Engineer: Which surface of the target does the binder cover? The target is a DUF3168 domain-containing protein from Sphingomonas, possibly just one domain of it.

Target sequence: MSSPIAAAELGIFDALSAGVTLAPVFQDVPDGTTAPIVILAELSGDPIGGKGSRSLRLSLTVTTEVWQEQRQPILDLQEEVRVAIDGRKLLVDGYEVTMISAGSEARQVGPAQYFGTSTFDGFVTPA

Starting binder, an 89-residue minibinder: SKKRSPEEFKELLKEFDGEMKKFSRESLDFGVRYVKSGGKLQDVIDLFTQIGLFMVDNMGNNEEEKKALKKIMEKHLKPLIEKVVKKAQ

A model of the two together, with the target as the first chain:
């Protein structure tokens, strides 16, 4: 049986890739990649019920970037990210992953450049 | 499976009770947000029960211990679910 964190990463990546249409989704961004992009930036897990537990409390950060003068495109991208994951039951490699949005923010980082972060928390547990 | 002494068994029960208290405290907001976002309450019940049963399996060494841990699990999960229902209204 694979590790719970690896299963969670795969399940979340697949859900984002399937649900996000406005940008490609990456775990690792290739050199020369242009916006718009979505990055599975951080996934961490804390064991539930003691050391060695295969049930984890998860924390996820997804980052987004668009090269647009207007703010709306980054907000639209963030909504796709949210819908792809929020409240969904993901079944992967003998685990169940459930994530809920914990918030998002977007900021202008250049004249035609917006950067966003979206956070989620949830659980992975053997199914 | 390795059998615990009576003292070790008492410490197991105390440790598990603490873990369930921590889980209950830390998962309440998740359960409320899941239901408020349109998720089914039954999905929360199933998820939290599944996690609780896994904790029982992970921490108990034999069926006697697991039976005792399940009683503690149920003691914590019932009030947790009741709080989710109340706060999600």
């Amino acid at each position: 049986m694979s590790s719970p964190i690896a299963a969670a990463e795969l399940g979340i990546f697949d859900a984002l890739s399937a649900g996000v249409t406005l940008a490609p989704v990456f775990q690792d961004v290739p050199d020369g990649t242009t916006a718009p992009i979505v990055i599975l930036a951080e996934l961490s897990g804390d064991p539930i019920g003691g050391k060695g537990s295969r049930s984890l409390r998860l924390s996820l950060t997804v980052t987004t970037e668009v090269w647009q003068e207007q703010r709306q495109p980054i907000l639209d991208l963030q909504e796709e990210v949210r819908v792809a994951i929020d409240g969904r039951k993901l079944l992967v490699d003998g685990y169940e992953v459930t994530m809920i949005s914990a918030g998002s923010e977007a900021r202008q980082v250049g004249p035609a450049q917006y950067f966003g972060t979206s956070t989620f928390d949830g659980f992975v547990t053997p199914a | 499976s390795k059998k615990r002494s009576p003292e070790e068994f008492k410490e197991l029960l105390k440790e598990f009770d603490g873990e369930m208290k921590k889980f209950s405290r830390e998962s309440l907001d998740f359960g409320v947000r899941y239901v408020k976002s349109g998720g089914k309450l039954q999905d929360v019940i199933d998820l939290f029960t599944q996690i609780g049963l896994f904790m029982v399996d992970n921490m108990g060494n034999n069926e006697e211990e697991k039976k005792a841990l399940k009683k503690i699990m149920e003691k914590h999960l019932k009030p947790l679910i009741e709080k989710v229902v109340k706060k999600a209204q």

Analyst: Two binder helices lie across a patch of strands, including target I100, F123 and T125, and an adjoining glycine-rich loop around target G49. Every structure and outcome here is computed, not measured.

Engineer: The first mutant has E to A at position 26 and S to T at position 27. E26 forms a salt bridge with target R57, and S27 grazes target F123.

Analyst: The pair is predicted to destabilize the complex. A26 hardly reaches R57, and T27 has no steady contact. The lost charge pairing is a plausible cause, though the substitutions aren't separated.

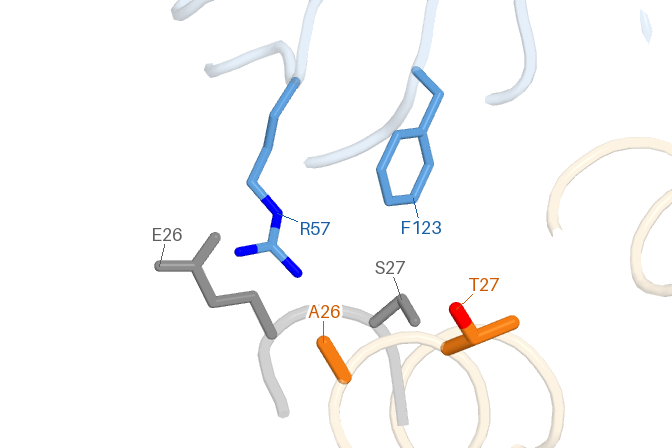
E to A at position 26 and S to T at position 27 near target R57 and F123, with old side chains gray, new ones orange and target residues blue. In every panel, a dashed line is a polar contact in that particular model; a bond that most other predictions lack is treated as absent in the text.

Engineer: What about Y to F at position 34 with N to I at position 58? Y34 rests on target G87 and I100, while N58 hydrogen-bonds to the target's G49 backbone.

Analyst: Together they are predicted to destabilize the complex greatly. F34 keeps those contacts and adds target R88 and T98, but I58 only brushes G49. Isoleucine's side chain cannot hydrogen-bond, which may outweigh the added packing.

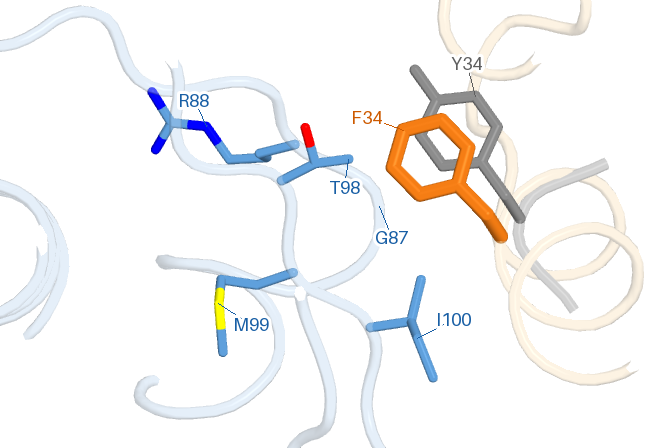
Y to F at position 34, with target G87, R88, T98 and I100.

Engineer: Take Q to L at position 50 and M to N at position 59. Q50 touches target T125 and hydrogen-bonds to the P126 backbone; M59 lies against target G49.

Analyst: This mutant is predicted to stabilize the complex and becomes the working design. L50 packs against target T125 and A127, and N59 bonds to the G49 backbone as binder N58 lets go. Binder F48 also meets target F123. Extra nonpolar packing may help, but neither substitution can take sole credit.

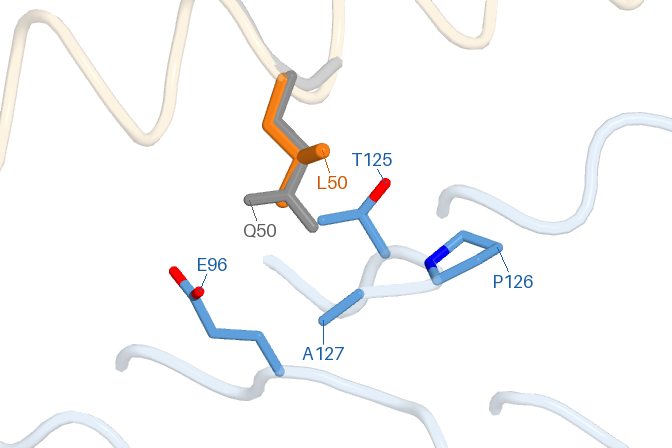
Q to L at position 50, with target T125, P126 and A127.

Engineer: And E to K at position 26 with N to L at position 58? E26 pairs with target R57, and N58 now skims the target loop from G49 to S53.

Analyst: A large destabilization is predicted. Neither new residue holds a steady contact. Lysine puts a positive charge near arginine, and leucine offers the loop no polar group, so either could be responsible.

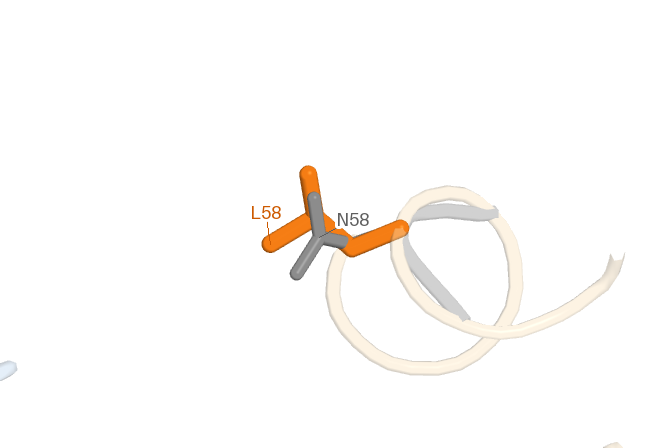
N to L at position 58, with the old binder laid onto the new pose and no target residue close enough to draw.

Engineer: How does F to W at position 23 fare with F to V at position 30? F23 contacts target I48 and F123; F30 covers target T98, I100 and D121 through F123.

Analyst: They are predicted to destabilize the complex severely, and no reliable binding arrangement emerges. Tryptophan may crowd its site, while valine may leave a broad patch unfilled.

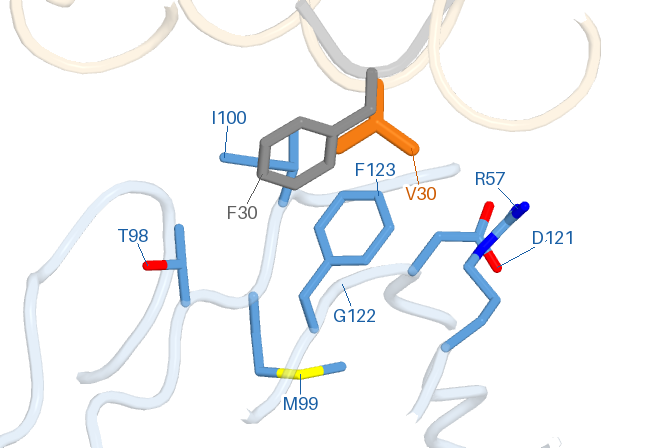
F to V at position 30, with target T98, I100, D121 and F123.

Engineer: Suppose F to W at position 23 comes with M to R at position 55. Both original residues touch target I48, and M55 also meets target G49.

Analyst: That too is predicted to destabilize the complex greatly, with the binder's placement uncertain. The shared tryptophan is a suspect, but it never appears alone, and arginine could also suit this nonpolar spot poorly.

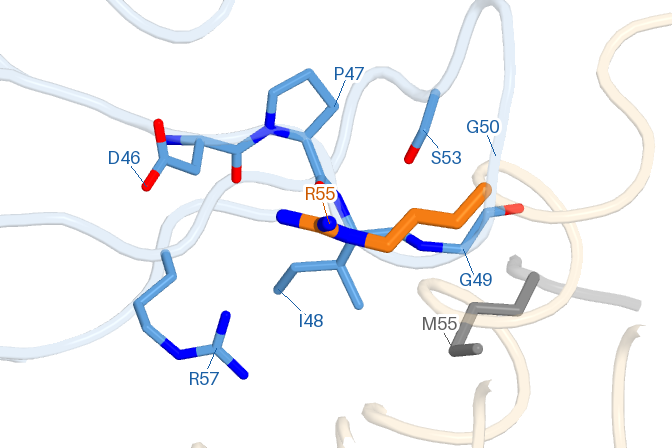
M to R at position 55, laid onto the earlier design's pose, with target I48, G49 and R57.

Engineer: What of E to Q at position 19 and N to F at position 59? E19 lies against target G49, and N59 hydrogen-bonds to that glycine's backbone.

Analyst: The combination is predicted to stabilize the complex, so both carry forward. Both new residues pack against G49, and Q19 now makes the backbone bond. Unlike glutamate, glutamine can donate a hydrogen bond, which may explain part of the gain.

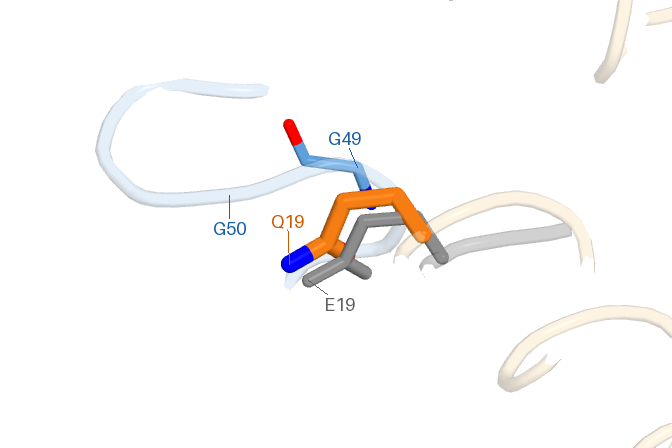
E to Q at position 19, with target G49 and G50.

Engineer: Consider S to Y at position 27 with F to K at position 54. S27 lightly touches target F123, and binder F54 sits against target R54 and P126.

Analyst: Here the prediction is strong destabilization, without a trustworthy pose. Tyrosine might be too bulky, or lysine might be repelled by target R54; both remain guesses.

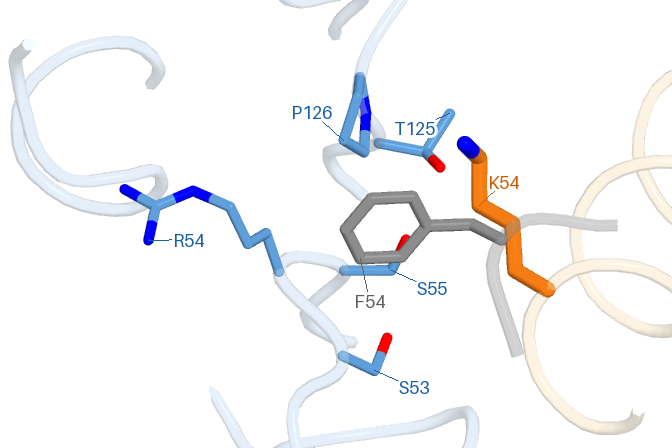
F to K at position 54, with target R54, S55 and P126.

Engineer: What does L to A at position 47 do alone? L47 only grazes target E96, T98, F123 and T125.

Analyst: Predicted stability is essentially unchanged, and the working design keeps leucine. A47 still brushes all but F123, while binder S27 and Y34 gain hydrogen bonds to target R57 and R88, respectively. The leucine apparently contributes little here, or those bonds compensate.

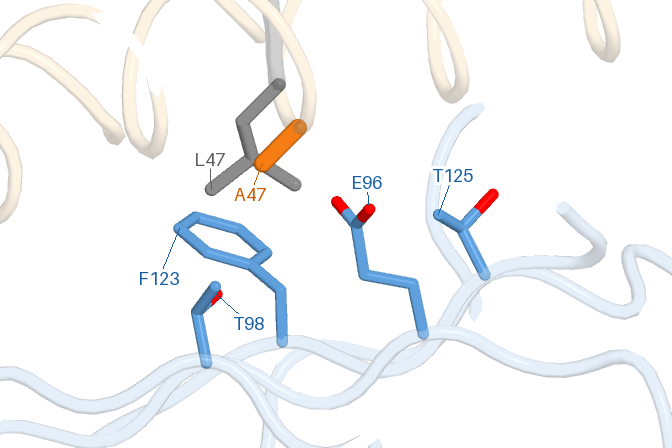
L to A at position 47, with target E96, T98, F123 and T125.

Engineer: Then there's F to I at position 48 with L to M at position 50. Binder F48 contacts target F123, and L50 contacts target T125 and A127.

Analyst: These are predicted to destabilize the complex markedly. Binder I48 has no lasting target contact, and M50 keeps only T125. Both remain hydrophobic, so shape seems to matter too.

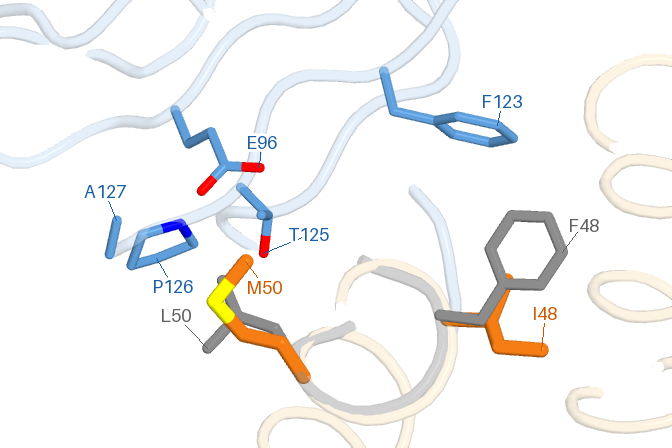
L to M at position 50 and F to I at position 48, with target F123, T125 and A127.

Engineer: How about R to L at position 33? R33 lies on target I100, hydrogen-bonds to the S101 backbone and forms a salt bridge with D121.

Analyst: By itself, it is predicted to destabilize the complex greatly. L33 retains the I100 packing but neither polar link, suggesting that arginine's charged tip supplies much of its value.

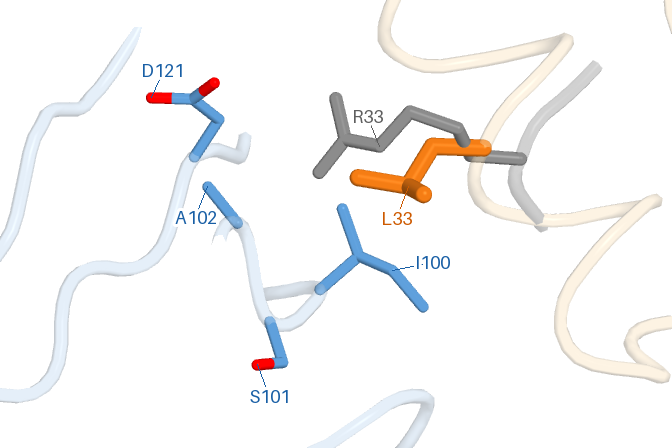
R to L at position 33, with target I100, S101 and D121.

Engineer: And F to S at position 54, where the ring leans on target R54 and P126?

Analyst: Serine is predicted to stabilize the complex and joins the working design. It keeps the P126 contact and hydrogen-bonds to target S55. Binder D43 gains a salt bridge with target K89, and binder L47 settles onto target T98 and F123, although binder F30 leaves T98. A small polar residue may let the helix seat better.

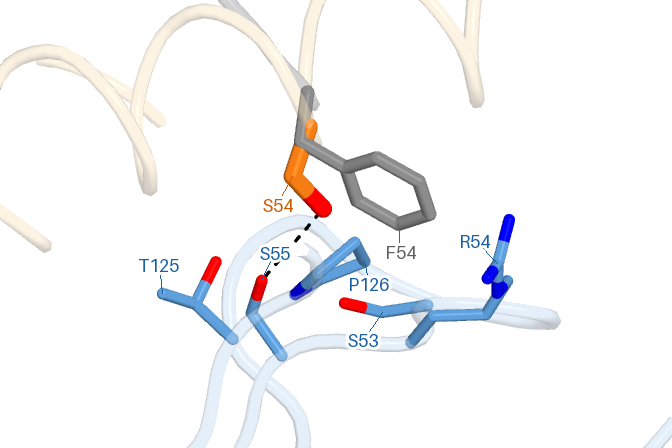
F to S at position 54, with target R54, S55 and P126.

Engineer: What follows from F to M at position 48 with I to Q at position 51? Binder F48 now just skims target F123, while I51 packs against target I48, F123 and T125.

Analyst: The mutant is predicted to destabilize the complex substantially. M48 makes no steady contact. Q51 touches and hydrogen-bonds to T125 but loses target I48 and F123, probably a poor trade on a hydrophobic patch, though M48 may contribute.

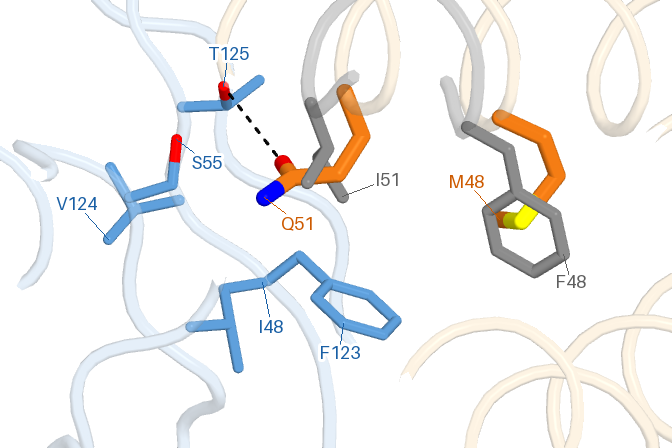
I to Q at position 51 and F to M at position 48, with target I48, F123 and T125.

Engineer: Take S to E at position 27 and N to D at position 58. S27 brushes target F123, and N58 now hydrogen-bonds to the target's K51 backbone.

Analyst: Destabilization is predicted, even though E27 forms a salt bridge with target R57 and D58 forms one with target R54. Binder F23 loses target F123, and binder R33 comes close to the like-charged R57. Those changes may outweigh the new bridges.

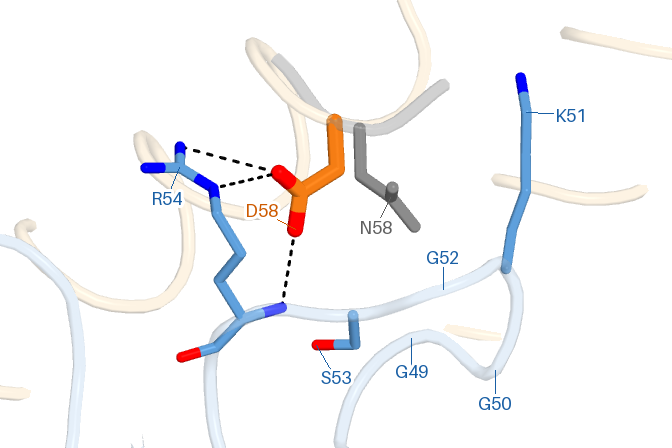
N to D at position 58, with target K51, S53 and R54.

Engineer: What about E to Q at position 26 with R to F at position 33? E26 pairs with target R57, and R33 engages target I100, S101 and D121.

Analyst: They are predicted to destabilize the complex. Q26 hydrogen-bonds to R57 through backbone, and F33 keeps only I100. Both salt bridges disappear, the likeliest explanation.

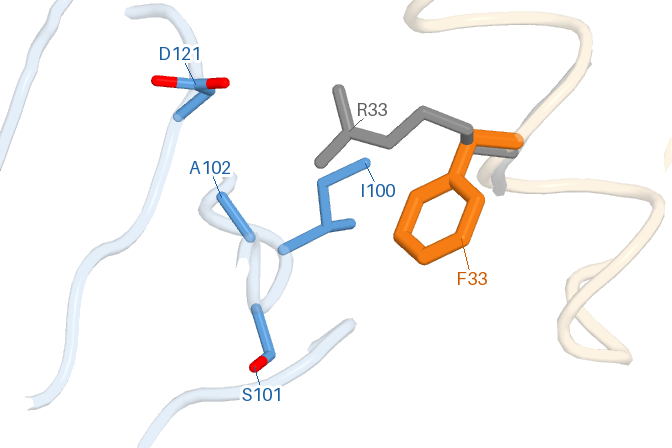
R to F at position 33, with target I100, S101 and D121.

Engineer: How does F to M at position 59 compare, given that F59 rests on target G49?

Analyst: It leaves predicted stability about level, so F59 stays. M59 scarcely touches G49, while binder N58 gains a bond to that glycine's backbone, perhaps compensating.

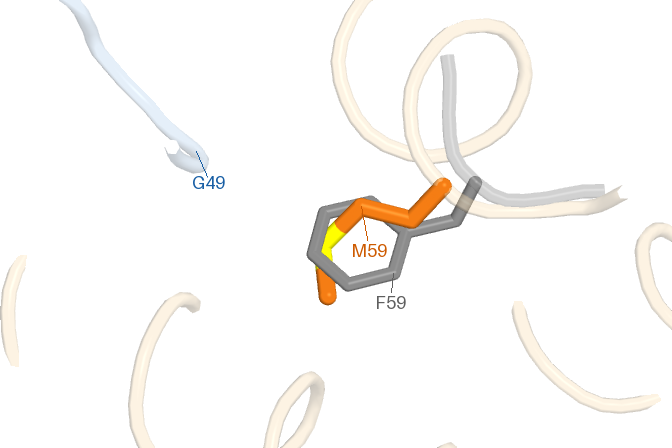
F to M at position 59, with target G49.

Engineer: And F to L at position 59, replacing that same ring against target G49?

Analyst: No appreciable change is predicted, and the working design stands. L59 has no steady target contact, so the ring's packing seems dispensable. That hints that Q19 mattered in the earlier paired gain, without isolating it.

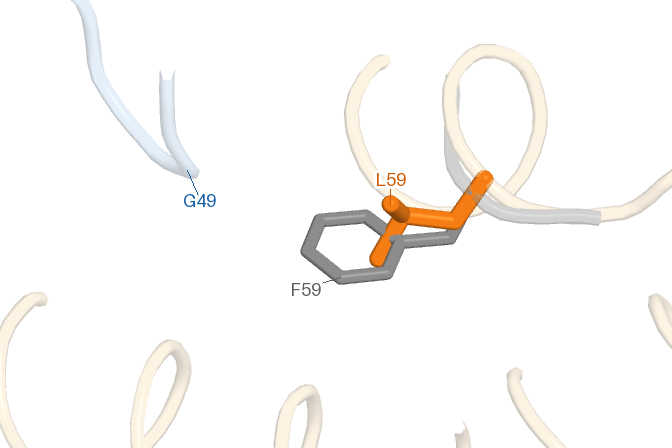
F to L at position 59, with target G49.

Engineer: Which design comes out best overall?

Analyst: The one carrying Q19, L50, S54 and F59. It is predicted to form a far more stable complex than the start, with a confidently modelled interface.

Final sequence: SKKRSPEEFKELLKEFDGQMKKFSRESLDFGVRYVKSGGKLQDVIDLFTLIGLSMVDNFGNNEEEKKALKKIMEKHLKPLIEKVVKKAQ

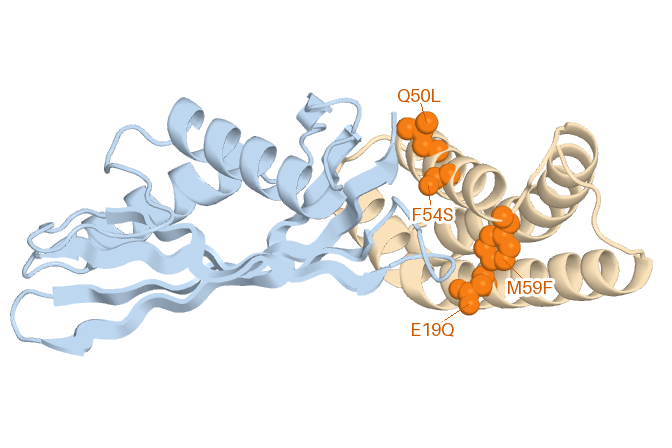
The whole final complex, with the target pale blue, the binder pale orange and side chains that differ from the start as orange spheres.

Engineer: So what does this target want from a binder?

Analyst: The predictions favor a hydrophobic center, with binder F23, F30 and I51 covering target I48, I100 and F123, flanked by binder F48, L50 and M55. That evidence comes from paired substitutions. Single substitutions support arginine at binder position 33, reaching target S101 and D121, and serine over phenylalanine at position 54. Less directly, the predictions favor binder E26 opposite target R57, and the amides of binder Q19 and N58 along the glycine-rich loop. Positions 47 and 59 tolerate some variation.

They argue against removing the charges at binder positions 26 and 33, making position 58 nonpolar, or reshaping the hydrophobic center or making it polar. Added salt bridges do not guarantee a predicted gain, particularly when existing packing is lost.